# Substitutions in a minibinder against HisH

The target is the bacterial imidazole glycerol phosphate synthase subunit HisH.

Target sequence: MIAIIKYKAGNIASVSNALDRLGAHYYFAQSAQELESAKAVIFPGVGHAKTAMDSLKELGIDEWLKTTRKPVLGICVGMQLMYEGSTEGDTKGLGIIPGYLKKFDSEIDKVPHMGWNTIKKLKEHHLIHGLEDKKHLYFVHSFYAPVSEYTIAEGNYITPFSAVVAKDNFMGVQFHPEKSGSVGSKVLQNFLDLVYSQKK

Starting binder sequence: MLQYIEPVIPIIIIFIDYLKSGGKEKRRLHKEVYDDVFDLMDEYNDDLSRVEDKIKASKGKDRKELKKEYILIVILGQVLVMVKDNL

The two are predicted to dock like this:
């Protein structure tokens, strides 16, 4: 079973609808104990980074996330919270992935980056297997993680940024796969395949 | 340009019906709107790729018109996301 973290910053309805369409089995978790029963975790997030971190701390989930060996997929704010921190509200994150989130420069173009955009694969990874570079994914974010050694695929808006990241058992996407049609469903299916591999 | 706008209209009509509905009818309309949005998003994704290729092969006034076409599809895709978010 996949656990979806249910906390104040999670928009879990869109994720649930996307998983239902894929025929996946999932439940909502609001504690470390409930998360420990899962095979893997989806860590969604929208809204302000500080509110999100405060909610995780209140539930005691922040400490569980820092130490788990289960596969974790962070979506949007969920990905960003895996980093050391964010200039959004001067927020200290989970510290799983080295680096800090920065705000896009609104003097160059509109902020937030909102709409459909492409990504460029930098490395092979199961999470993005079968994704075509010309396909578009839905983005809505004002803050971005700079490109680093953990970046699997980059986006480009105002500056290159990390669209897909991975470090050990932690994976993250800046776009919303649950809002990106078949292309986003492919990303979610790839995550499910990684978790439920019956053959290897 | 109208070719991109026209498919959105019936989805909006069904979505309005969904907002007014309840019970079993609301669940039926939820699935119908969700599936229609999903399918149109996929068509727009292909359209974005195709138009982007045309932009790369174009210059001058033709390029400007193609960029407007690209932007329109992006905007309509955002409308579809907004519909989906309210299901």
């Amino acid at each position: 079973m996949i656990a979806i973290i249910k906390y104040k910053a999670g928009n879990i309805a869109s994720v649930s609808n996307a998983l239902d369409r894929l025929g996946a089995h999932y439940y909502f978790a609001q504690s470390a104990q409930e998360l420990e029963s899962a095979k893997a975790v989806i860590f969604p997030g929208v809204g302000h980074a500080k509110t999100a971190m405060d909610s995780l701390k209140e539930l005691g989930i922040d400490e569980w996330l820092k130490t788990t060996r289960k596969p974790v997929l962070g979506i949007c704010v969920g990905m960003q919270l895996m980093y050391e921190g964010s200039t959004e509200g001067d927020t200290k994150g989970l510290g799983i992935i080295p680096g800090y989130l920065k705000k896009f420069d609104s003097e160059i173009d509109k902020v937030p980056h909102m709409g459909w955009n492409t990504i460029k694969k930098l490395k092979e990874h199961h999470l993005i297997h079968g994704l075509e570079d010309k396909k578009h994914l839905y983005f809505v974010h004002s803050f971005y993680a700079p490109v680093s050694e953990y970046t699997i695929a980059e986006g480009n808006y105002i500056t290159p940024f990390s669209a897909v990241v991975a470090k050990d058992n932690f994976m993250g996407v800046q776009f919303h796969p649950e809002k990106s049609g078949s292309v986003g469903s492919k990303v979610l299916q790839n995550f499910l395949d990684l978790v439920y591999s019956q053959k290897k | 340009m109208l070719q991109y706008i026209e498919p959105v209209i019936p989805i909006i009509i069904i979505f309005i019906d969904y907002l007014k509905s309840g019970g079993k009818e609301k669940r039926r309309l939820h699935k119908e709107v969700y599936d229609d949005v999903f399918d149109l998003m996929d068509e727009y994704n292909d359209d974005l790729s195709r138009v982007e290729d045309k932009i790369k092969a174009s210059k001058g006034k033709d390029r400007k018109e193609l960029k407007k076409e690209y932007i329109l599809i992006v905007i309509l895709g955002q409308v579809l996301v907004m519909v989906k978010d309210n299901l």

Nothing here has been assayed: all structures and effects on binding are a model's predictions.

## 1. E52L

If E52L is made, binding to the target is likely to be better. On binder helix 2, both glutamate and leucine only graze target T118 and H136, so the contacts do not explain the gain. Leucine may help by removing a charge at the edge of the interface while still suiting a helix. E52L enters the parent sequence, the best design so far, on which the next variant is built.

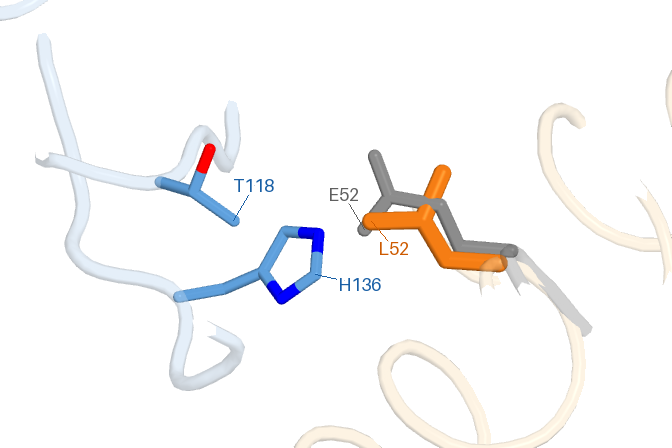
E52L, with the old side chain in gray, the new one in orange, and target T118 and H136 in blue. Only one of the repeated predictions is pictured each time, with dashes for its possible hydrogen bonds; the discussion ignores those that don't recur across predictions.

## 2. D42M

For D42M, the predicted verdict on binding is strongly unfavorable. Binder D42, on helix 2, rests against target S182 and hydrogen-bonds to its backbone and side chain. The variant cannot be placed reliably on the target, so its contacts are unknown. Methionine is longer and largely nonpolar, and presumably cannot replace those bonds. The parent sequence keeps D42.

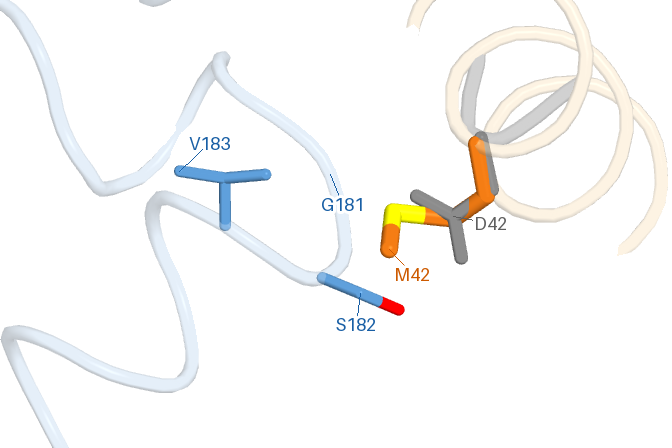
D42M laid onto the parent sequence's pose, with target G181, S182 and V183.

## 3. Y70R

The binder with Y70R is a weaker predicted hit than the parent sequence. The tyrosine, on helix 3, lies against target H136 and hydrogen-bonds to it. Arginine bonds to the backbone of target W116 instead. A flexible, charged chain seems a poor exchange for a ring that offers the histidine both a surface and a polar partner. Y70 stays.

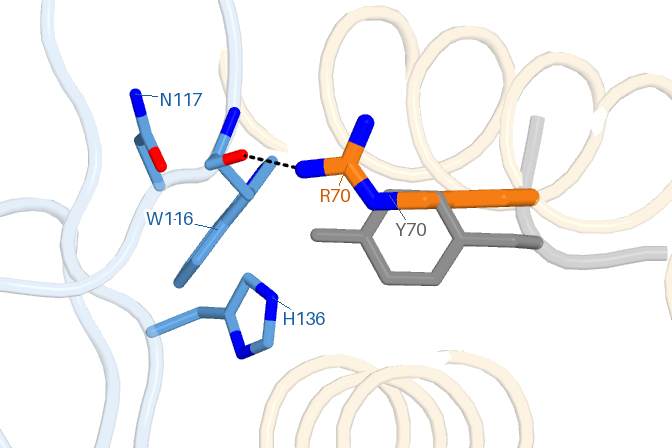
Y70R with target W116, N117 and H136.

## 4. K84Q

The K84Q variant is classed as strongly affinity-enhancing in the prediction. In the parent sequence, K84 on helix 3 only brushes target E178 and K179. Glutamine hydrogen-bonds to the backbone of E178, and binder M41 gains contact with K179. Removing a positive charge beside a target lysine may matter as well as these contacts. K84Q joins E52L in the parent sequence.

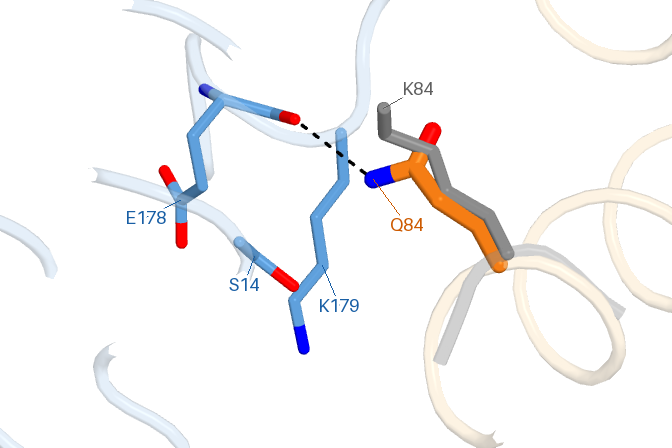
K84Q with target S14, E178 and K179.

## 5. M41K

In this model, M41K appears to leave the binder no better or worse at binding. The methionine, on helix 2, nestles against target W116, K179 and G181. Lysine keeps the W116 contact and hydrogen-bonds to the K179 backbone. Meanwhile, binder Q78 loses its bond to the target M114 backbone, and binder D85 its packing against K179. Gains and losses may cancel, and M41 is retained.

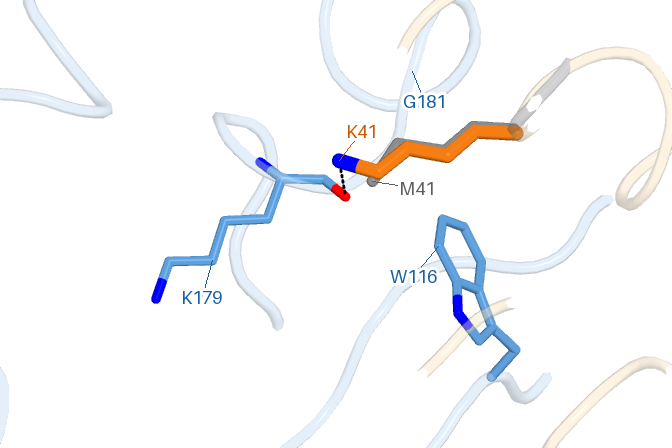
M41K with target W116, K179 and G181.

## 6. D39E

Should D39E be adopted, the target is expected to be held about equally tightly. Binder D39, on helix 2, hardly reaches target R21, and the longer glutamate finds no lasting partner. Exchanging one acid for another probably matters little at such a peripheral position. The parent sequence is unchanged.

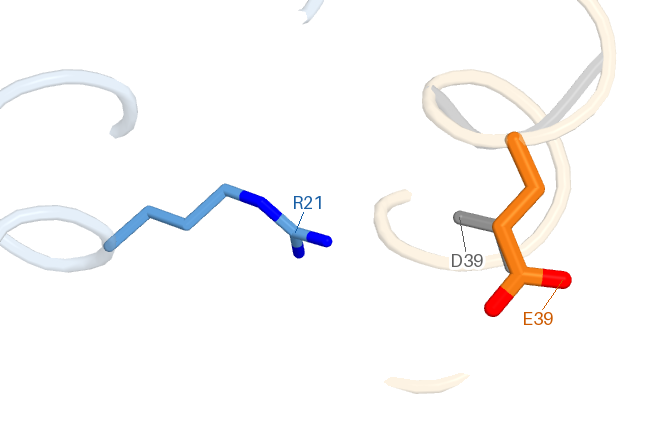
D39E with target R21.

## 7. F38W

If F38W is made, binding is likely to be comparable. The phenylalanine, on binder helix 2, covers target R21, G181 and S182. Tryptophan keeps these contacts, reaches target S185 and hydrogen-bonds to S182, but binder M41 loses touch with target K179 and G181. The larger ring may gain its contacts at a neighbor's expense. F38 stays.

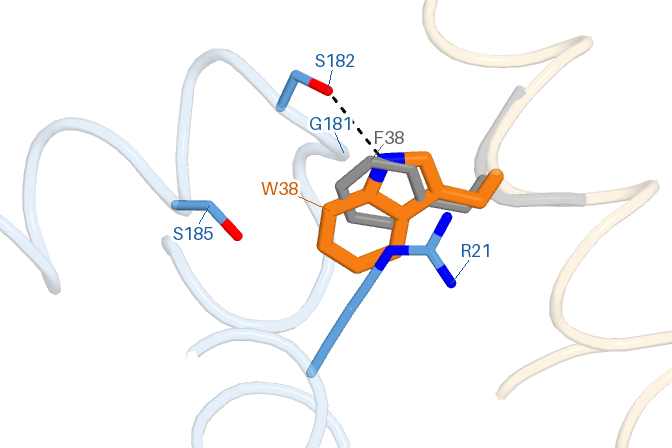
F38W with target R21, G181, S182 and S185.

## 8. H30R

Looking at H30R, the computed binding verdict is neutral. Histidine at this helix 2 position makes only glancing contact with target N17, whereas arginine hydrogen-bonds to it. The bond may just repay the cost of ordering a long side chain and displacing water. The substitution is not carried forward.

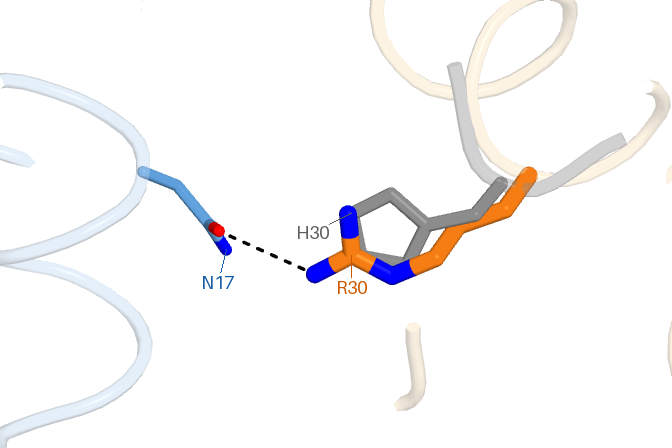
H30R with target N17.

## 9. V81S

The binder with V81S is predicted to be a far weaker hit than the parent sequence. Valine, on helix 3, fits against target W116, Y138 and K179, while serine retains only Y138. Binder M41 also loses target G181, and binder Q84 its bond to the target E178 backbone. A small polar group probably cannot fill a site lined by aromatic rings and a lysine's hydrocarbon stem. V81 is kept.

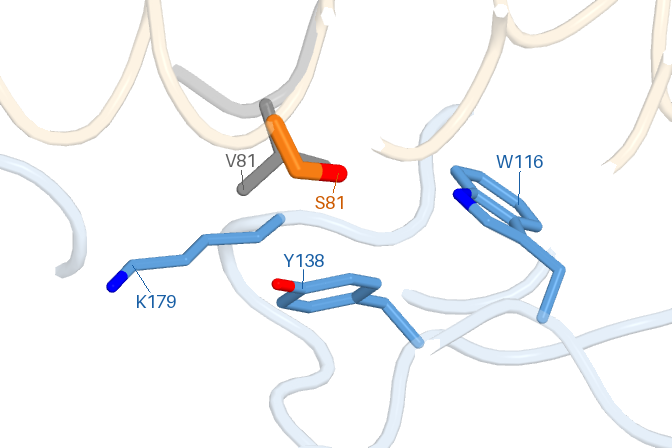
V81S with target W116, Y138 and K179.

## 10. N45D

The model classes N45D as affinity-reducing. Binder N45, on helix 2, sits against target H136 and hydrogen-bonds to its backbone. Aspartate preserves these interactions, adds a bond to the histidine side chain and touches target K135, so the contacts alone do not explain the loss. One possibility is that partly burying a charge costs more than the additions return. N45 remains.

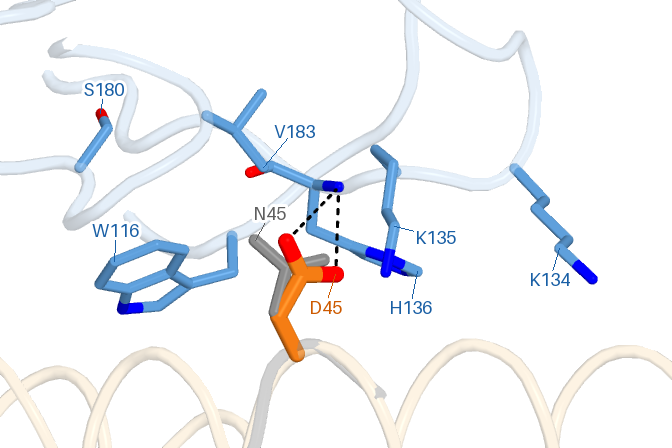
N45D with target W116, K134, K135, H136, S180 and V183.

## 11. D42N

In this model, D42N appears to leave binding about where it was. Like aspartate, asparagine lies against target S182 and hydrogen-bonds to its backbone and side chain. Set beside D42M, this suggests that the position needs a short hydrogen-bonding group and that the negative charge is dispensable. The parent sequence retains D42.

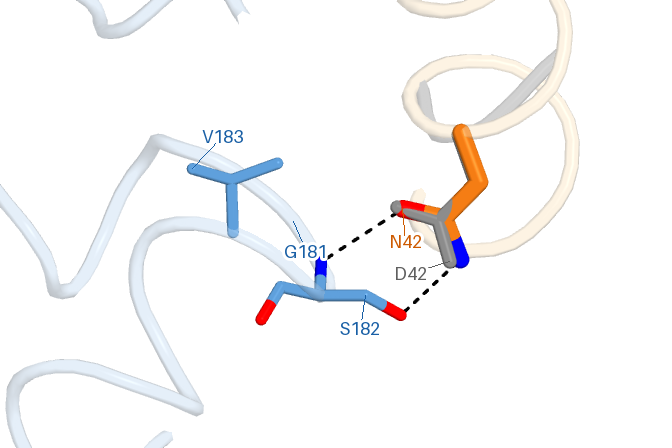
D42N with target G181, S182 and V183.

## 12. H30S

Should H30S be adopted, the target is expected to be held more weakly. Serine gives up the histidine's faint contact with target N17. Farther away, binder M41 loses target K179 and G181, and binder Q84 its bond to the target E178 backbone. Since arginine is tolerated here, a short side chain may let the binder settle differently. H30 stays.

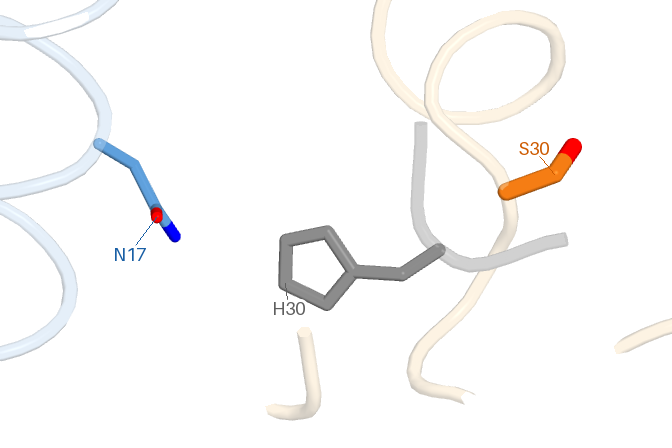
H30S with target N17.

## 13. H30D

If H30D is made, binding is likely to be poorer. Aspartate, like serine, keeps no stable contact with the target. Binder M41 again loses target K179 and G181, and this time binder Q78 loses its bond to the target M114 backbone. A neutral and an acidic replacement both do worse, which points to size more than charge, though the link is indirect. H30 is again retained.

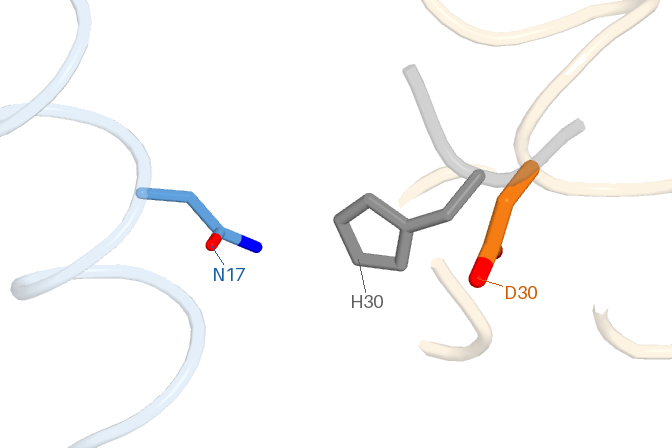
H30D with target N17.

## 14. D85E

For D85E, the predicted binding verdict is neutral. Either acid at this helix 3 position lies against target K179 and forms a salt bridge with it, so the flexible lysine seems to accommodate the extra length. Binder Q84 loses its bond to the target E178 backbone without evident cost, a hint that this bond is not the whole benefit of K84Q. D85 stays.

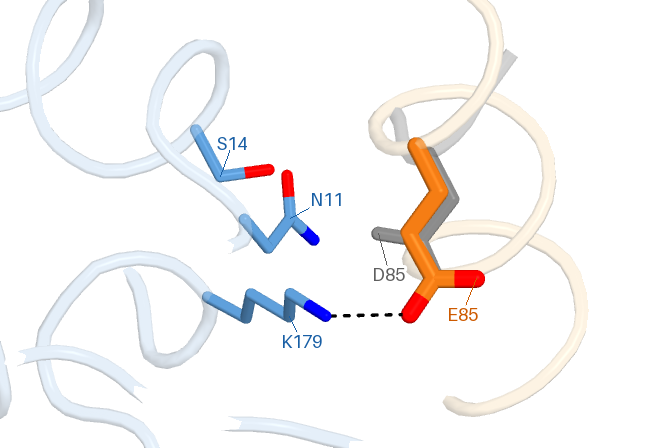
D85E with target N11, S14 and K179.

## 15. F38Y

The binder with F38Y is modelled as a hit comparable to the parent sequence. Tyrosine covers target R21, G181 and S182 as phenylalanine does, and adds a hydrogen bond to target S185. Together with F38W, this suggests that the shared aromatic surface does the work, with little to gain from an added polar group. F38 is kept.

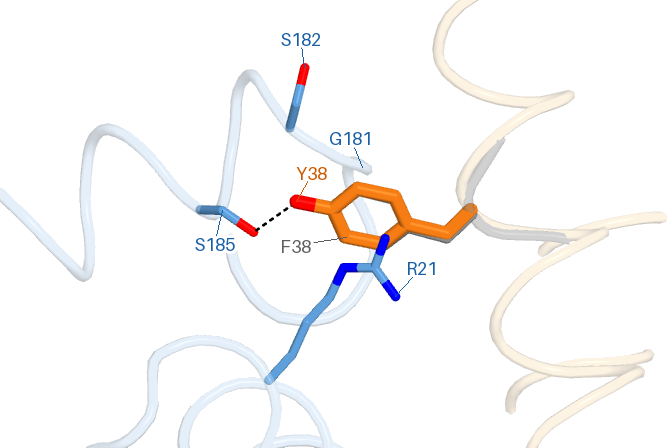
F38Y with target R21, G181, S182 and S185.

## 16. Q78L

The Q78L variant is classed as affinity-neutral in the prediction. Glutamine, on binder helix 3, hydrogen-bonds to the backbone of target M114 and touches target G115. Leucine cannot make that bond but leans on target M114, G115 and Y138. Broader nonpolar contact apparently makes up the difference. The parent sequence keeps Q78.

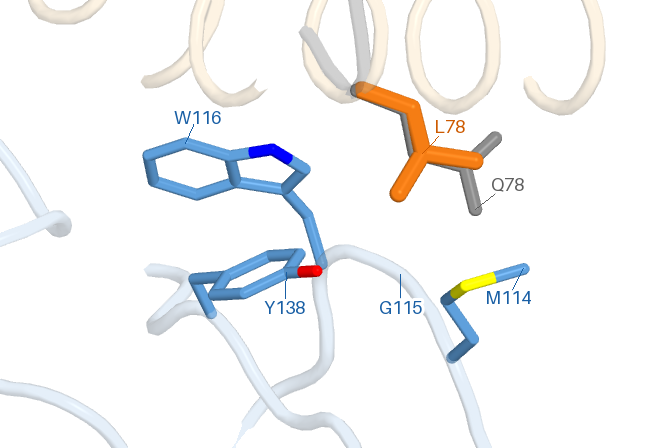
Q78L with target M114, G115, W116 and Y138.

## 17. D46Y

In this model, D46Y appears neither to help nor to harm binding. Binder D46, on helix 2, forms a salt bridge with target K135, whereas tyrosine has no persistent partner. The bridge may be worth little, as is common when water competes for both charges. The substitution is not carried forward.

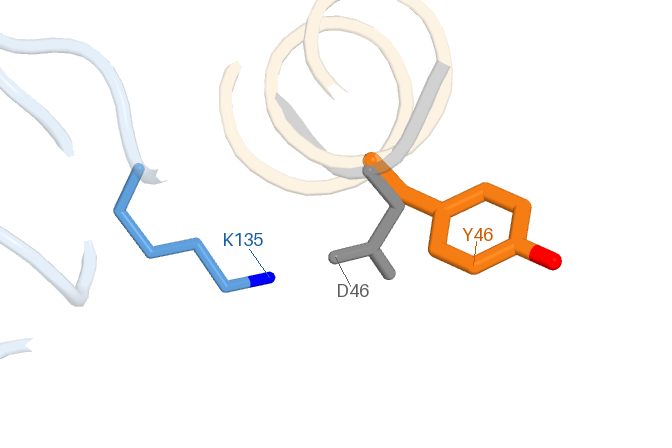
D46Y with target K135.

## 18. V74N

Should V74N be adopted, the target is expected to be held more tightly. Valine, on binder helix 3, only skims target G115 and W116. Asparagine settles against W116 and hydrogen-bonds to its backbone, although binder Q78 loses its bond to the target M114 backbone. The amide probably suits this accessible stretch of main chain better than a branched hydrocarbon does. V74N enters the parent sequence.

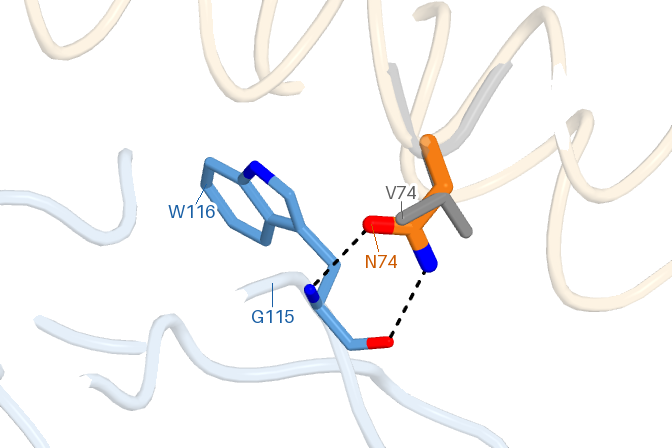
V74N with target G115 and W116.

## The final design and what HisH asks of a binder

The best design overall carries E52L+V74N+K84Q and is predicted to bind far better than the start, with a confidently modelled interface.

Final binder sequence: MLQYIEPVIPIIIIFIDYLKSGGKEKRRLHKEVYDDVFDLMDEYNDDLSRVLDKIKASKGKDRKELKKEYILINILGQVLVMVQDNL

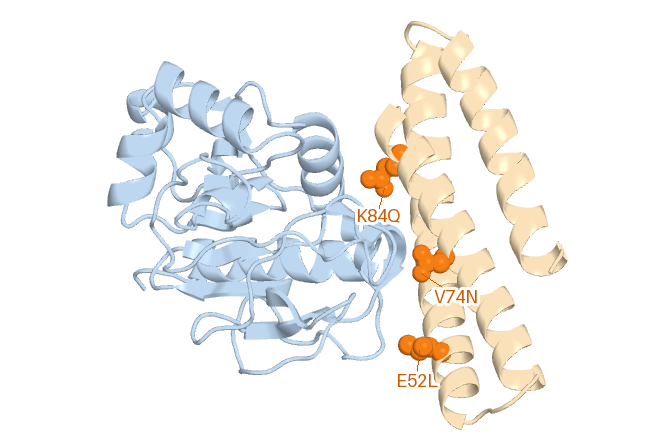
The final complex, with the target in pale blue, the binder in pale orange, and the side chains changed by E52L+V74N+K84Q as orange spheres.

On binder helix 2, the predictions favor a short hydrogen-bonding residue, aspartate or asparagine, at 42 against target S182, and asparagine over aspartate at 45 against target H136. Position 38 accepts phenylalanine, tyrosine or tryptophan, and 41 accepts the long chain of methionine or lysine beside target W116. At the margins, leucine is preferred to glutamate at 52, and histidine or arginine to serine or aspartate at 30. Binder Y34, D35, L48 and S49 also contact the target, but their preferences are untested.

On binder helix 3, the predictions favor tyrosine at 70 against target H136, and nonpolar valine at 81 among target W116, Y138 and K179. They also favor neutral amides that reach the target's backbone: asparagine at 74 for W116 and glutamine at 84 for E178. Either acid serves at 85 opposite target K179, and either glutamine or leucine at 78.

The largest predicted penalties, and so the first things to avoid, come from a long nonpolar residue at binder position 42 and a small polar one at 81. The charged residues tried at 45, 52, 70 and 84 also fare worse than their neutral counterparts. An added hydrogen bond does not by itself promise better predicted binding, and should be weighed against the charge it may bury and the neighboring contacts it disturbs.